# Worked Variants: A Minibinder Against a DUF922 Domain-Containing Protein from Dokdonia

The target surface sets a mixed chemical problem. An exposed strand, rich in serine and glycine, offers backbone groups that want hydrogen-bonding partners. Around it lie tyrosine rings, a few greasy side chains, and both positive and negative charges. A binder has to satisfy the polar groups without wasting the greasy ones, and must put each charge beside a suitable partner. The binder here is a 71-residue minibinder.

No laboratory binding data enter this document: every structure is modelled and every effect is predicted.

Target sequence: MLRLVYILCSVALMATADAPERFAWSETRALQWSDFKGSPGTLDGWAASSSTGMSQGYASNGQGFLDKNSITVTAHFYPEYSWVRHKEKTKHLLAHEQTHFDITEVYARKLQARIAAYNFTENGLEEIKAIYQEVEQERIATQKLFDKESNHSIDHMKEVQWELRVARWLDGNFEE

Starting binder sequence: MKNHIIIAWFEPEGTHILEVKTDNKEALKLIDEFIAERKKKGEITRKDLEKIRDKLKDYVPKEDLKLTHEP

Computed backbone of the complex, before any changes:
């Protein structure tokens, strides 16, 4: 059984349409299958897909230099772009999808920390774009590694190891 | 010259940038309040940026207000 996690960017038409429904990661609100409101389409053999992403904002001060105190980074889940096949709704698979969302939160925190440590110049907009893109590529690589090592939730031992690793990362222990 | 303020929001589907050039104190106050509010909320949507841009039109000439999208 093949399970994939998509990091789905909505290109929902910023000029013409509202942003898709989304909610922020929360340590007090775990994912539930009712949060997966999308349709699987024609992807045979796939059990579930979660769509998550990082959003980042900043503002300059009045002199045009980046104001680090204005920076926010948020990990989001996108219900309408996330789906599960009805017969595949298990606790084990839900934990797998929660781990994908938790990884996105880990990288949102890593992005925040990297921005806080960076010495921005008058080119701050381009510098923060580059930092965002770098961390996004790292997040994507980690998400793919999780699926590869867990064999898309099939390897239960690797699944548990990843769940524990990510939980420790969220507690501030960034050991591998 | 005038204050140059940039508010940018980066997400997987693109980047939204509001640029404001102003020394108008009421506009600057509105911008500060907007940034503080959105930081507490943890997100800025395209609609949020459109709303603050529309409020700023009362205090800032249109040529000094730009809202753009970069894919």

On the target, the strand runs from Ser51 to Asn61. Arg22 lies in a loop, Thr72 to Tyr78 form a neighboring strand, and Leu125, Lys129 and Tyr132 line a helix. Each variant below is compared with the reference, the best design so far, which at first is the starting binder.

## Pro12Arg and Glu43Asp

Both edits fall in binder loops. Pro12Arg replaces a rigid, uncharged residue with a long, positive one; Glu43Asp shortens an acid but keeps its charge. How does the pair compare with the starting binder?

Result: the double variant is expected to be a stronger binder, and it becomes the reference. The starting binder has no reliable modelled pose, so its contacts cannot be compared. In the new model, Arg12 hydrogen-bonds to target Ser51 and to the backbone of Thr52, and rests against Tyr78. Asp43 forms a salt bridge with target Arg22 and a hydrogen bond to His76. Both new side chains find polar partners, which may be why the pair helps, but the gain cannot be divided between them.

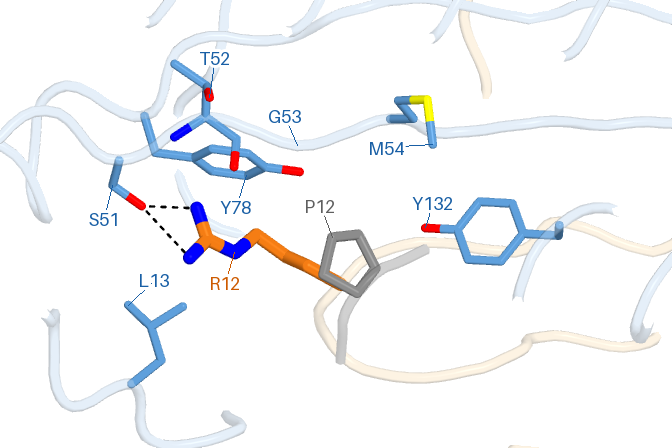
Close-up of Pro12Arg with target residues including Ser51, Thr52 and Tyr78; the old side chain is gray, the new one orange and the target blue. In every panel, a dashed line is a polar contact in that particular model; the discussion ignores those that don't recur across predictions.

## Lys47Phe

Position 47 is in the binder's second helix. The edit trades a flexible positive chain for a flat aromatic ring. Does the ring earn its place?

Result: little change is predicted, with the variant expected to bind about as strongly as the reference, which stays in place. Lys47 makes only slight contact with target Asp18, while Phe47 lies against Asp18 and Ala19. The added contact brings no predicted gain, perhaps because a greasy ring gets little from a charged neighbor.

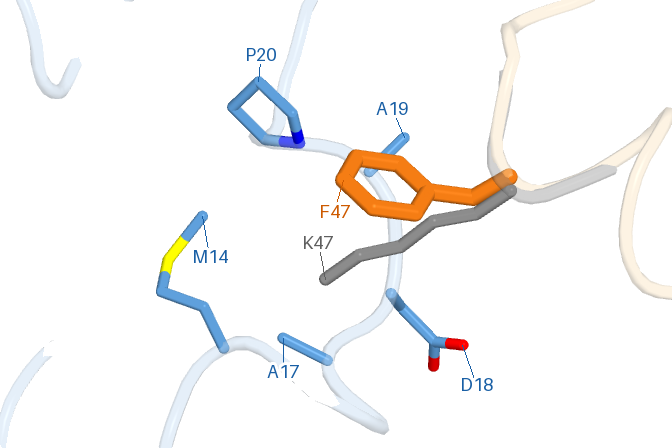
Close-up of Lys47Phe, with the old binder laid onto the new pose, near target Asp18 and Ala19.

## Glu11Lys

Position 11 is in the loop just after the binder's first strand. The edit reverses the charge, from negative to positive. What follows?

Result: this variant is expected to be a weaker binder, so the reference is kept. Glu11 forms a salt bridge with target Arg22, whereas Lys11 has no reliably modelled position. A likely reason is charge: lysine cannot pair with arginine, and two positive groups repel.

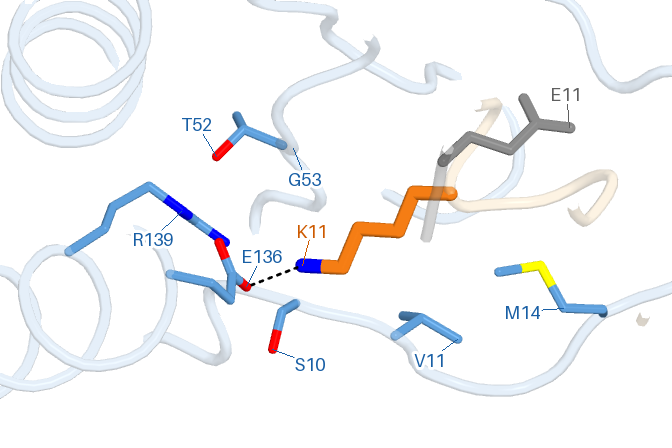
Close-up of Glu11Lys with target residues including Met14, Thr52 and Glu136.

## Glu11Asp

The same loop position now keeps its negative charge but loses some length. Is the shorter acid an even trade?

Result: a stronger binder is expected, and Asp11 is carried forward in the new reference. The salt bridge with target Arg22 survives, and Asp11 also rests against Ser55. Elsewhere, binder Phe10 gives up its contact with Tyr58. The shorter acid may simply fit better here while keeping the charge that Arg22 favors.

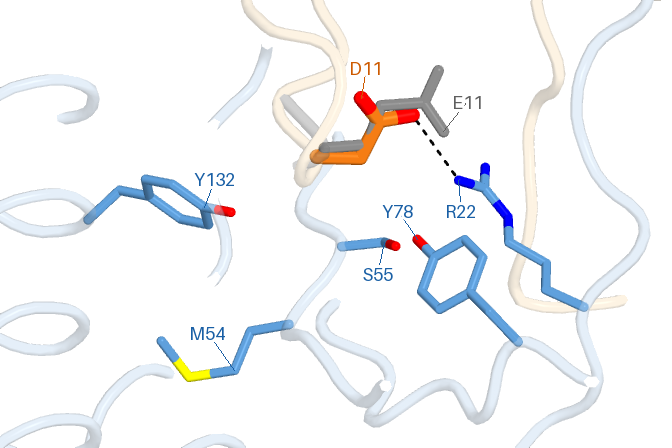
Close-up of Glu11Asp with target residues including Arg22 and Ser55.

## Glu13Ala and Lys39Ala

Glu13 is in a loop and Lys39 in the first helix. Both edits cut a long, charged side chain down to a methyl group. How much do those chains matter?

Result: the double variant is expected to be a far weaker binder, and the reference stands. Glu13 lies against target Pro20; Ala13 has no steady contact. Lys39 hydrogen-bonds to the backbone of Asn69 and rests on Thr72, while Ala39 only grazes Thr72. The whole pose shifts too, and binder His4 loses its backbone pairing with Gly64. Alanine is too small and nonpolar to replace either chain's contacts, which may contribute, but the two edits cannot be separated.

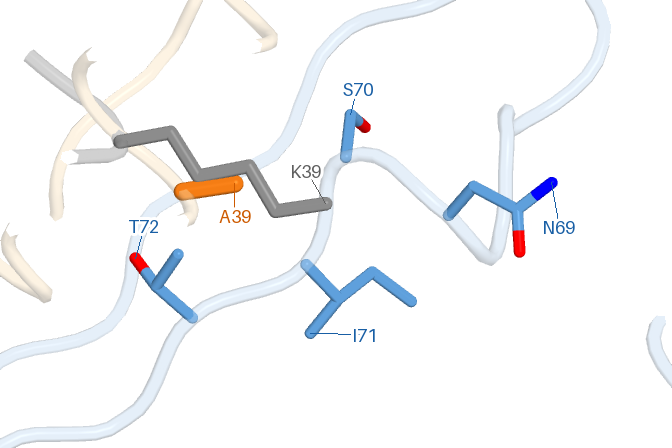
Close-up of Lys39Ala with target Asn69, Ser70, Ile71 and Thr72.

## Lys47Glu

Back in the second helix, position 47 now has its charge reversed from positive to negative. Does the surface tolerate it?

Result: the variant is expected to be a stronger binder than the reference, and replaces it. That is surprising, because Lys47 forms a salt bridge with target Asp18, while Glu47 sits near that same residue with a like charge. Glu47 does gain a hydrogen bond to the backbone of Ala19. Whether that bond outweighs the lost charge pairing is uncertain; the contacts alone do not settle it.

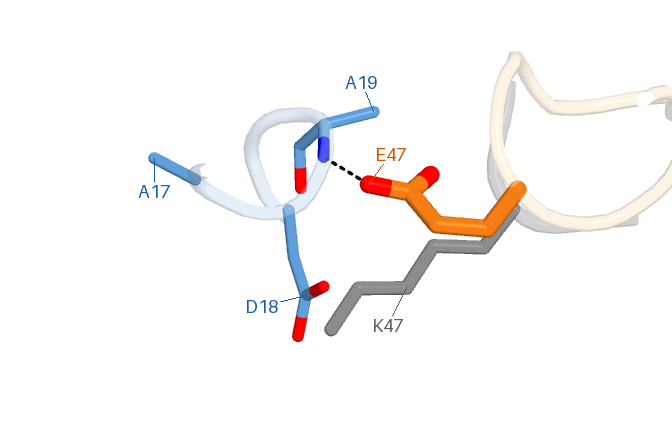
Close-up of Lys47Glu with target Ala17, Asp18 and Ala19.

## Asn3Ala and Ile5Leu

Both positions are in the binder's first strand. Asn3Ala removes a polar group, and Ile5Leu rearranges a greasy side chain without changing its size. Are these gentle edits?

Result: far weaker binding is predicted, and the reference is retained. Yet Ala3 touches target Gly62 more fully than Asn3 does, and Leu5 keeps the same light contacts with Ser60, Asn61 and Gly62. Other binder residues even gain contacts. Nothing in the contacts accounts for the drop, and the two edits are not told apart.

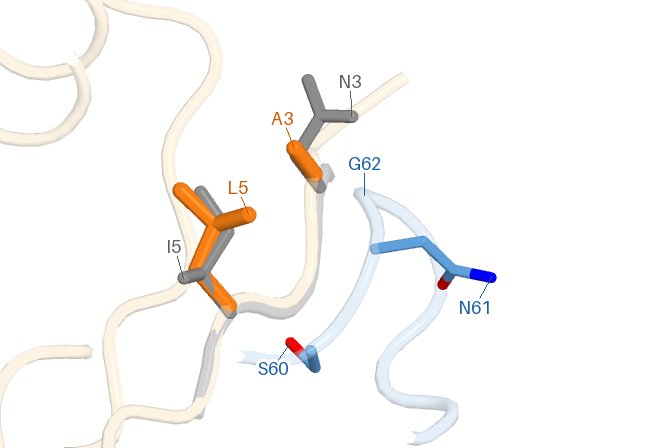
Close-up of Ile5Leu and Asn3Ala with target Ser60, Asn61 and Gly62.

## Ile6Leu

Position 6 is in the middle of the first strand. The edit swaps one greasy side chain for another of equal size but different branching. Can such a small change register?

Result: it registers strongly, as the variant is expected to be a far weaker binder; the reference does not change. Both Ile6 and Leu6 keep the backbone pairing with target Ser60, and Asn3 and Phe10 each gain a contact. The modelled contacts therefore leave the loss unexplained.

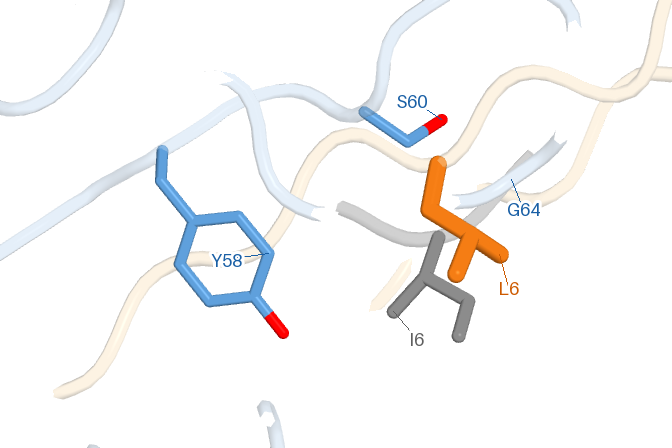
Close-up of Ile6Leu with target Tyr58, Ser60 and Gly64.

## Ala8Phe

Further along the same strand, a tiny side chain becomes a large aromatic one. Is there room for it?

Result: the variant is expected to bind far more weakly, leaving the reference as it was. Ala8 pairs through its backbone with target Tyr58 and rests against it. Phe8 keeps this and adds contacts with Leu125, Ile128 and Lys129, but binder Phe10 loses its own contacts with those three residues. The new ring seems to displace its neighbor rather than add to it, a likely consequence of its size.

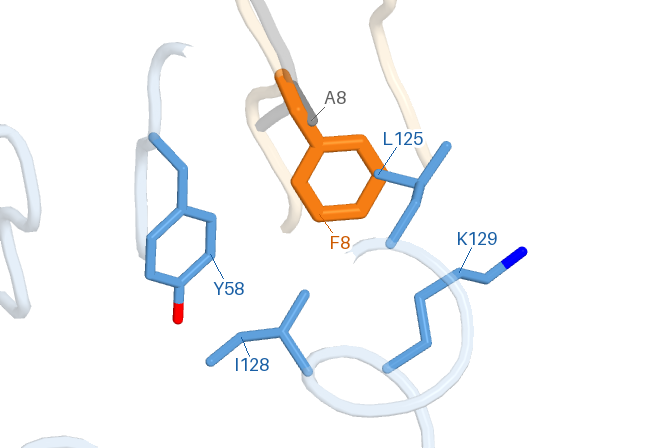
Close-up of Ala8Phe with target Tyr58, Leu125, Ile128 and Lys129.

## Asp11Asn and Arg12Thr

These neighboring loop edits each remove a charge: Asn11 is close to aspartate in size, while Thr12 is much shorter than arginine. What does the loop lose?

Result: a far weaker binder is expected, so the reference remains. Asp11 has a salt bridge with target Arg22; Asn11 retains only its contact with Ser55. Arg12 hydrogen-bonds to Ser51 and lies against Tyr78 and Tyr81, while Thr12 makes only faint contact with Tyr132 and Glu136. Loss of charge and reach plausibly explains the result, though the share of each edit is unknown.

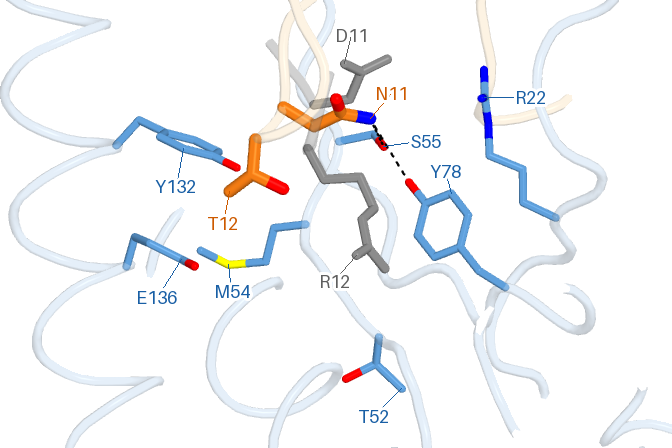
Close-up of Arg12Thr and Asp11Asn with target residues including Arg22, Ser55 and Tyr78.

## Asp43Glu

In the loop between the binder's helices, position 43 goes back to the longer acid, with its charge unchanged. Does the extra length matter?

Result: the variant is expected to be a far weaker binder, and Asp43 stays in the reference. Both acids form the salt bridge with target Arg22 and rest against His76, and Phe10 even gains contact with Tyr58. The contacts do not show why the longer acid should do worse.

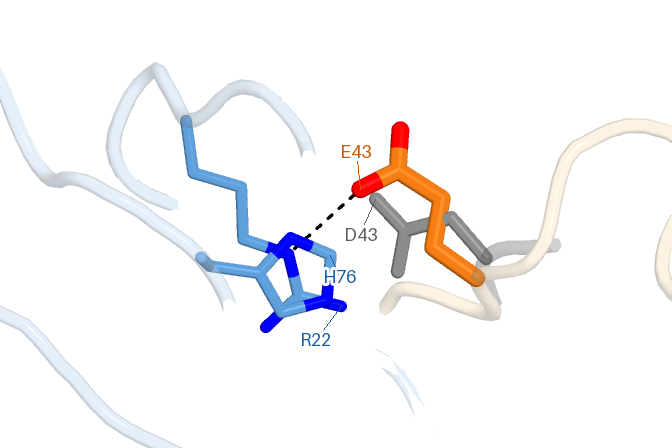
Close-up of Asp43Glu with target Arg22 and His76.

## Phe10Asp

Position 10 is at the end of the first strand. The edit exchanges a large aromatic ring for a small, negatively charged acid. Which suits this spot?

Result: aspartate, by a wide margin: the variant is expected to be a far stronger binder and becomes the reference. Phe10 lies against target Gln56, Leu125, Ile128, Lys129 and Tyr132. Asp10 gives up much of that greasy contact but hydrogen-bonds to Gln56 and Tyr58, and the backbone pairing with Gln56 is unchanged. A polar side chain probably suits these polar neighbors better than a ring does.

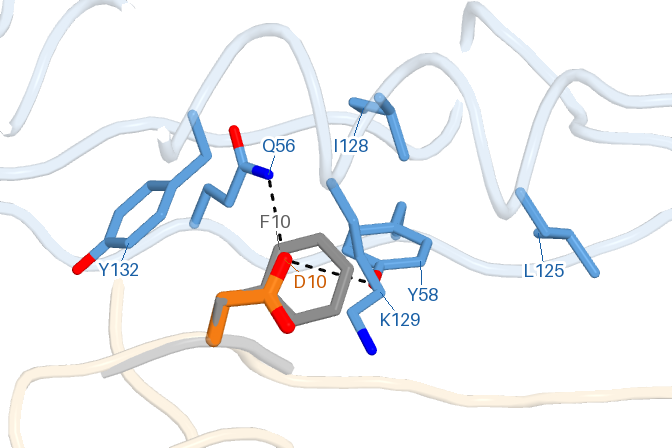
Close-up of Phe10Asp with target residues including Gln56, Tyr58, Lys129 and Tyr132.

## Asn3Thr and Asp10Leu

Both edits are in the first strand. Asn3Thr keeps a polar side chain, while Asp10Leu puts a greasy one where the acid was. Can leucine stand in?

Result: the pair is expected to make a far weaker binder, and the reference holds. Thr3 still touches target Gly62. Leu10 keeps its backbone pairing with Gln56 and rests against Lys129 and Tyr132, but the side-chain hydrogen bonds to Gln56 and Tyr58 are gone. Leucine cannot form such bonds, a likely part of the loss, although Asn3Thr may also contribute.

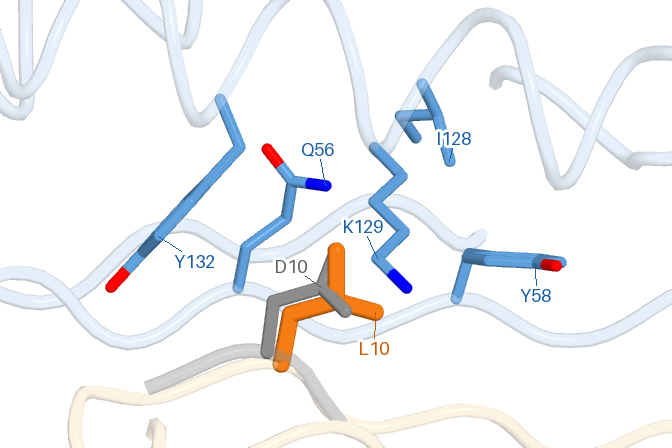
Close-up of Asp10Leu with target residues including Gln56, Tyr58, Lys129 and Tyr132.

## Asp11Leu and Gly42Val

Two loop positions change. Asp11Leu swaps a charge for a greasy chain, and Gly42Val adds bulk where there was no side chain. What is the net effect?

Result: predicted binding is far weaker, and the reference carries on. Asp11 has its salt bridge with target Arg22, whereas Leu11 merely lies against Arg22 and Ser55. Val42 keeps the backbone hydrogen bond to Thr74 and adds contact with Ala24. An uncharged side chain cannot answer Arg22's charge, which may explain some of the loss, but valine's part is not isolated.

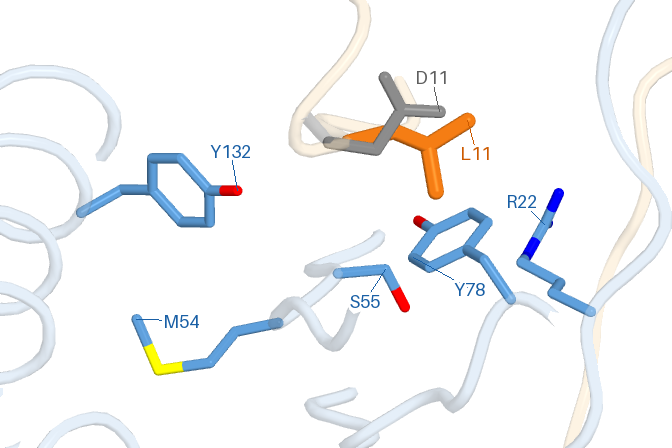
Close-up of Asp11Leu with target residues including Arg22 and Ser55.

## Trp9Tyr and Asp43Glu

Trp9Tyr, in the first strand, replaces a large aromatic ring with a smaller one bearing a hydroxyl. Asp43Glu lengthens the loop acid once more, now with Asp10 in the background. How does the combination fare?

Result: the double variant is expected to be a stronger binder, and it becomes the reference. Trp9 rests on target Ser55, Gln56 and Gly57, while Tyr9 touches its surroundings only lightly. Glu43 keeps the salt bridge with Arg22 and gains a hydrogen bond to His76. Binder Lys39 now hydrogen-bonds to the backbone of Ile71, although His4 loses some backbone bonds. The added polar contacts may outweigh the lost ones, but no single edit can be credited.

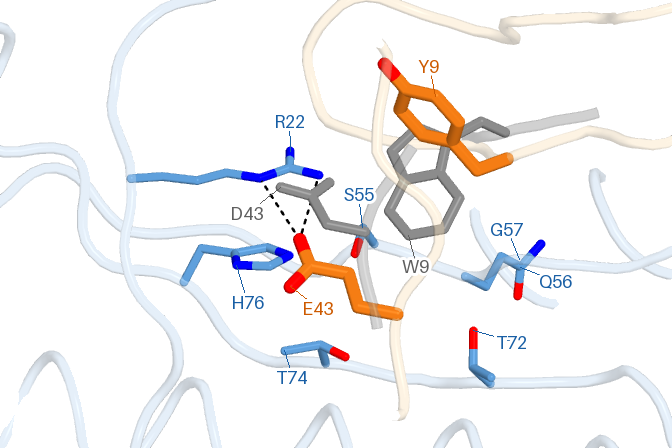
Close-up of Trp9Tyr and Asp43Glu with target residues including Arg22, Gln56, Gly57 and His76.

## His4Tyr and Asp11Gly

His4Tyr, in the first strand, brings in a larger aromatic ring. Asp11Gly removes the loop's acidic side chain altogether. Does the interface hold?

Result: the variant is expected to be a far weaker binder, and the reference is unchanged. The pose shifts: target Gly62 now pairs with the backbone of binder Asn3 instead of His4, and Ser60 with Ile5 instead of Ile6. Ala8 loses its pairing with Tyr58, and the Asp11 salt bridge with Arg22 disappears. Glycine has no charge to offer Arg22, which probably hurts, but the effect of tyrosine cannot be separated.

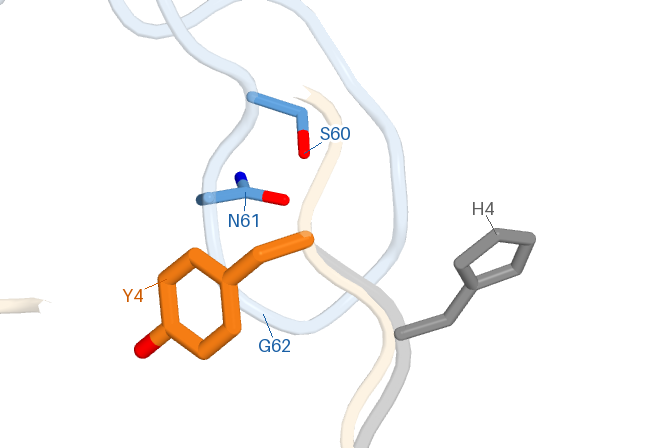
Close-up of His4Tyr, with the old binder laid onto the new pose, near target Ser60, Asn61 and Gly62.

## Glu43Ser

Position 43 now loses its charge and much of its length. Is the acid essential in this background?

Result: apparently not, since the variant is expected to bind about as strongly as the reference, which is kept. Glu43 has a salt bridge with target Arg22 and a hydrogen bond to His76; Ser43 only skims Ser55, Thr72, Thr74 and His76. Asp11 also pairs with Arg22 in the reference, which may soften the loss.

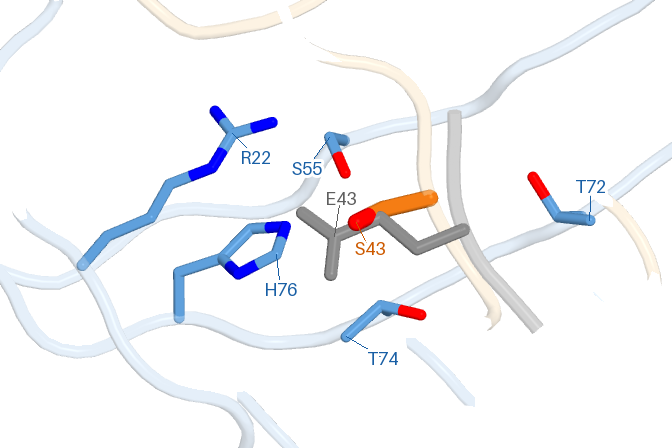
Close-up of Glu43Ser with target residues including Arg22, Thr74 and His76.

## The Final Design

The best design overall is the reference from Trp9Tyr and Asp43Glu. It differs from the starting binder by Trp9Tyr, Phe10Asp, Glu11Asp, Pro12Arg and Lys47Glu, with position 43 back to its original glutamate. It is expected to be a far stronger binder than the start, and its modelled interface is confident.

Final binder sequence: MKNHIIIAYDDREGTHILEVKTDNKEALKLIDEFIAERKKKGEITREDLEKIRDKLKDYVPKEDLKLTHEP

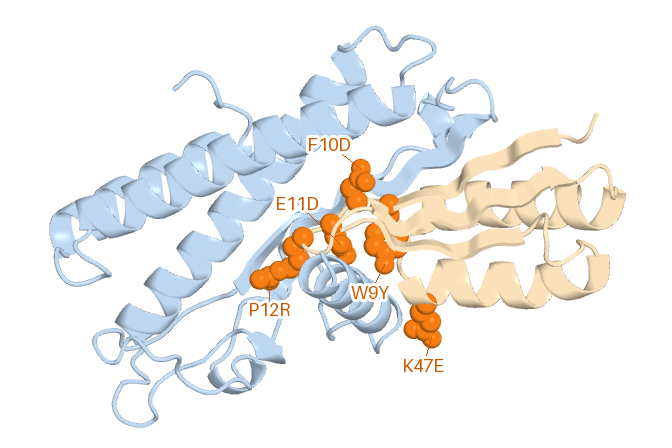
The whole final complex, with the target pale blue, the binder pale orange and the side chains that differ from the start shown as orange spheres.

## What This Target Wants from a Binder

The predictions favor a first strand that pairs cleanly with the target's exposed strand. In the final model, the backbones of His4, Ile6, Ala8 and Asp10 pair with target Gly62, Ser60, Tyr58 and Gln56. Isoleucine is favored over leucine at position 6, and a small residue over phenylalanine at position 8. Edits at positions 3, 4 and 5 appear only in losing pairs, so caution is wiser there than a firm rule.

At position 10, the predictions favor a short acid that can hydrogen-bond to Gln56 and Tyr58. Phenylalanine is far worse, and leucine fares badly too, though alongside another edit.

Position 11 calls for a negative charge facing Arg22, with aspartate preferred to glutamate. Lysine is worse by itself; asparagine, leucine and glycine all appear in far weaker variants, each with a second edit. Arginine at position 12 reaches Ser51 and Tyr78, and threonine is a poor substitute in the one pair that tests it.

Other positions are less settled. Lys39 offers useful polar contacts around Asn69 and Ile71, but its loss is tested only together with Glu13. Position 43 depends on its background: glutamate is far worse than aspartate before Asp10 arrives, is part of a stronger pair afterward, and then gives way to serine at little cost. Glutamate is favored at position 47 even though Asp18 is close by, a reminder that simple charge matching does not explain everything.

Above all, the predictions advise against filling this site with grease. Keep the strand pairing, keep the acid facing Arg22, and meet polar groups with polar side chains.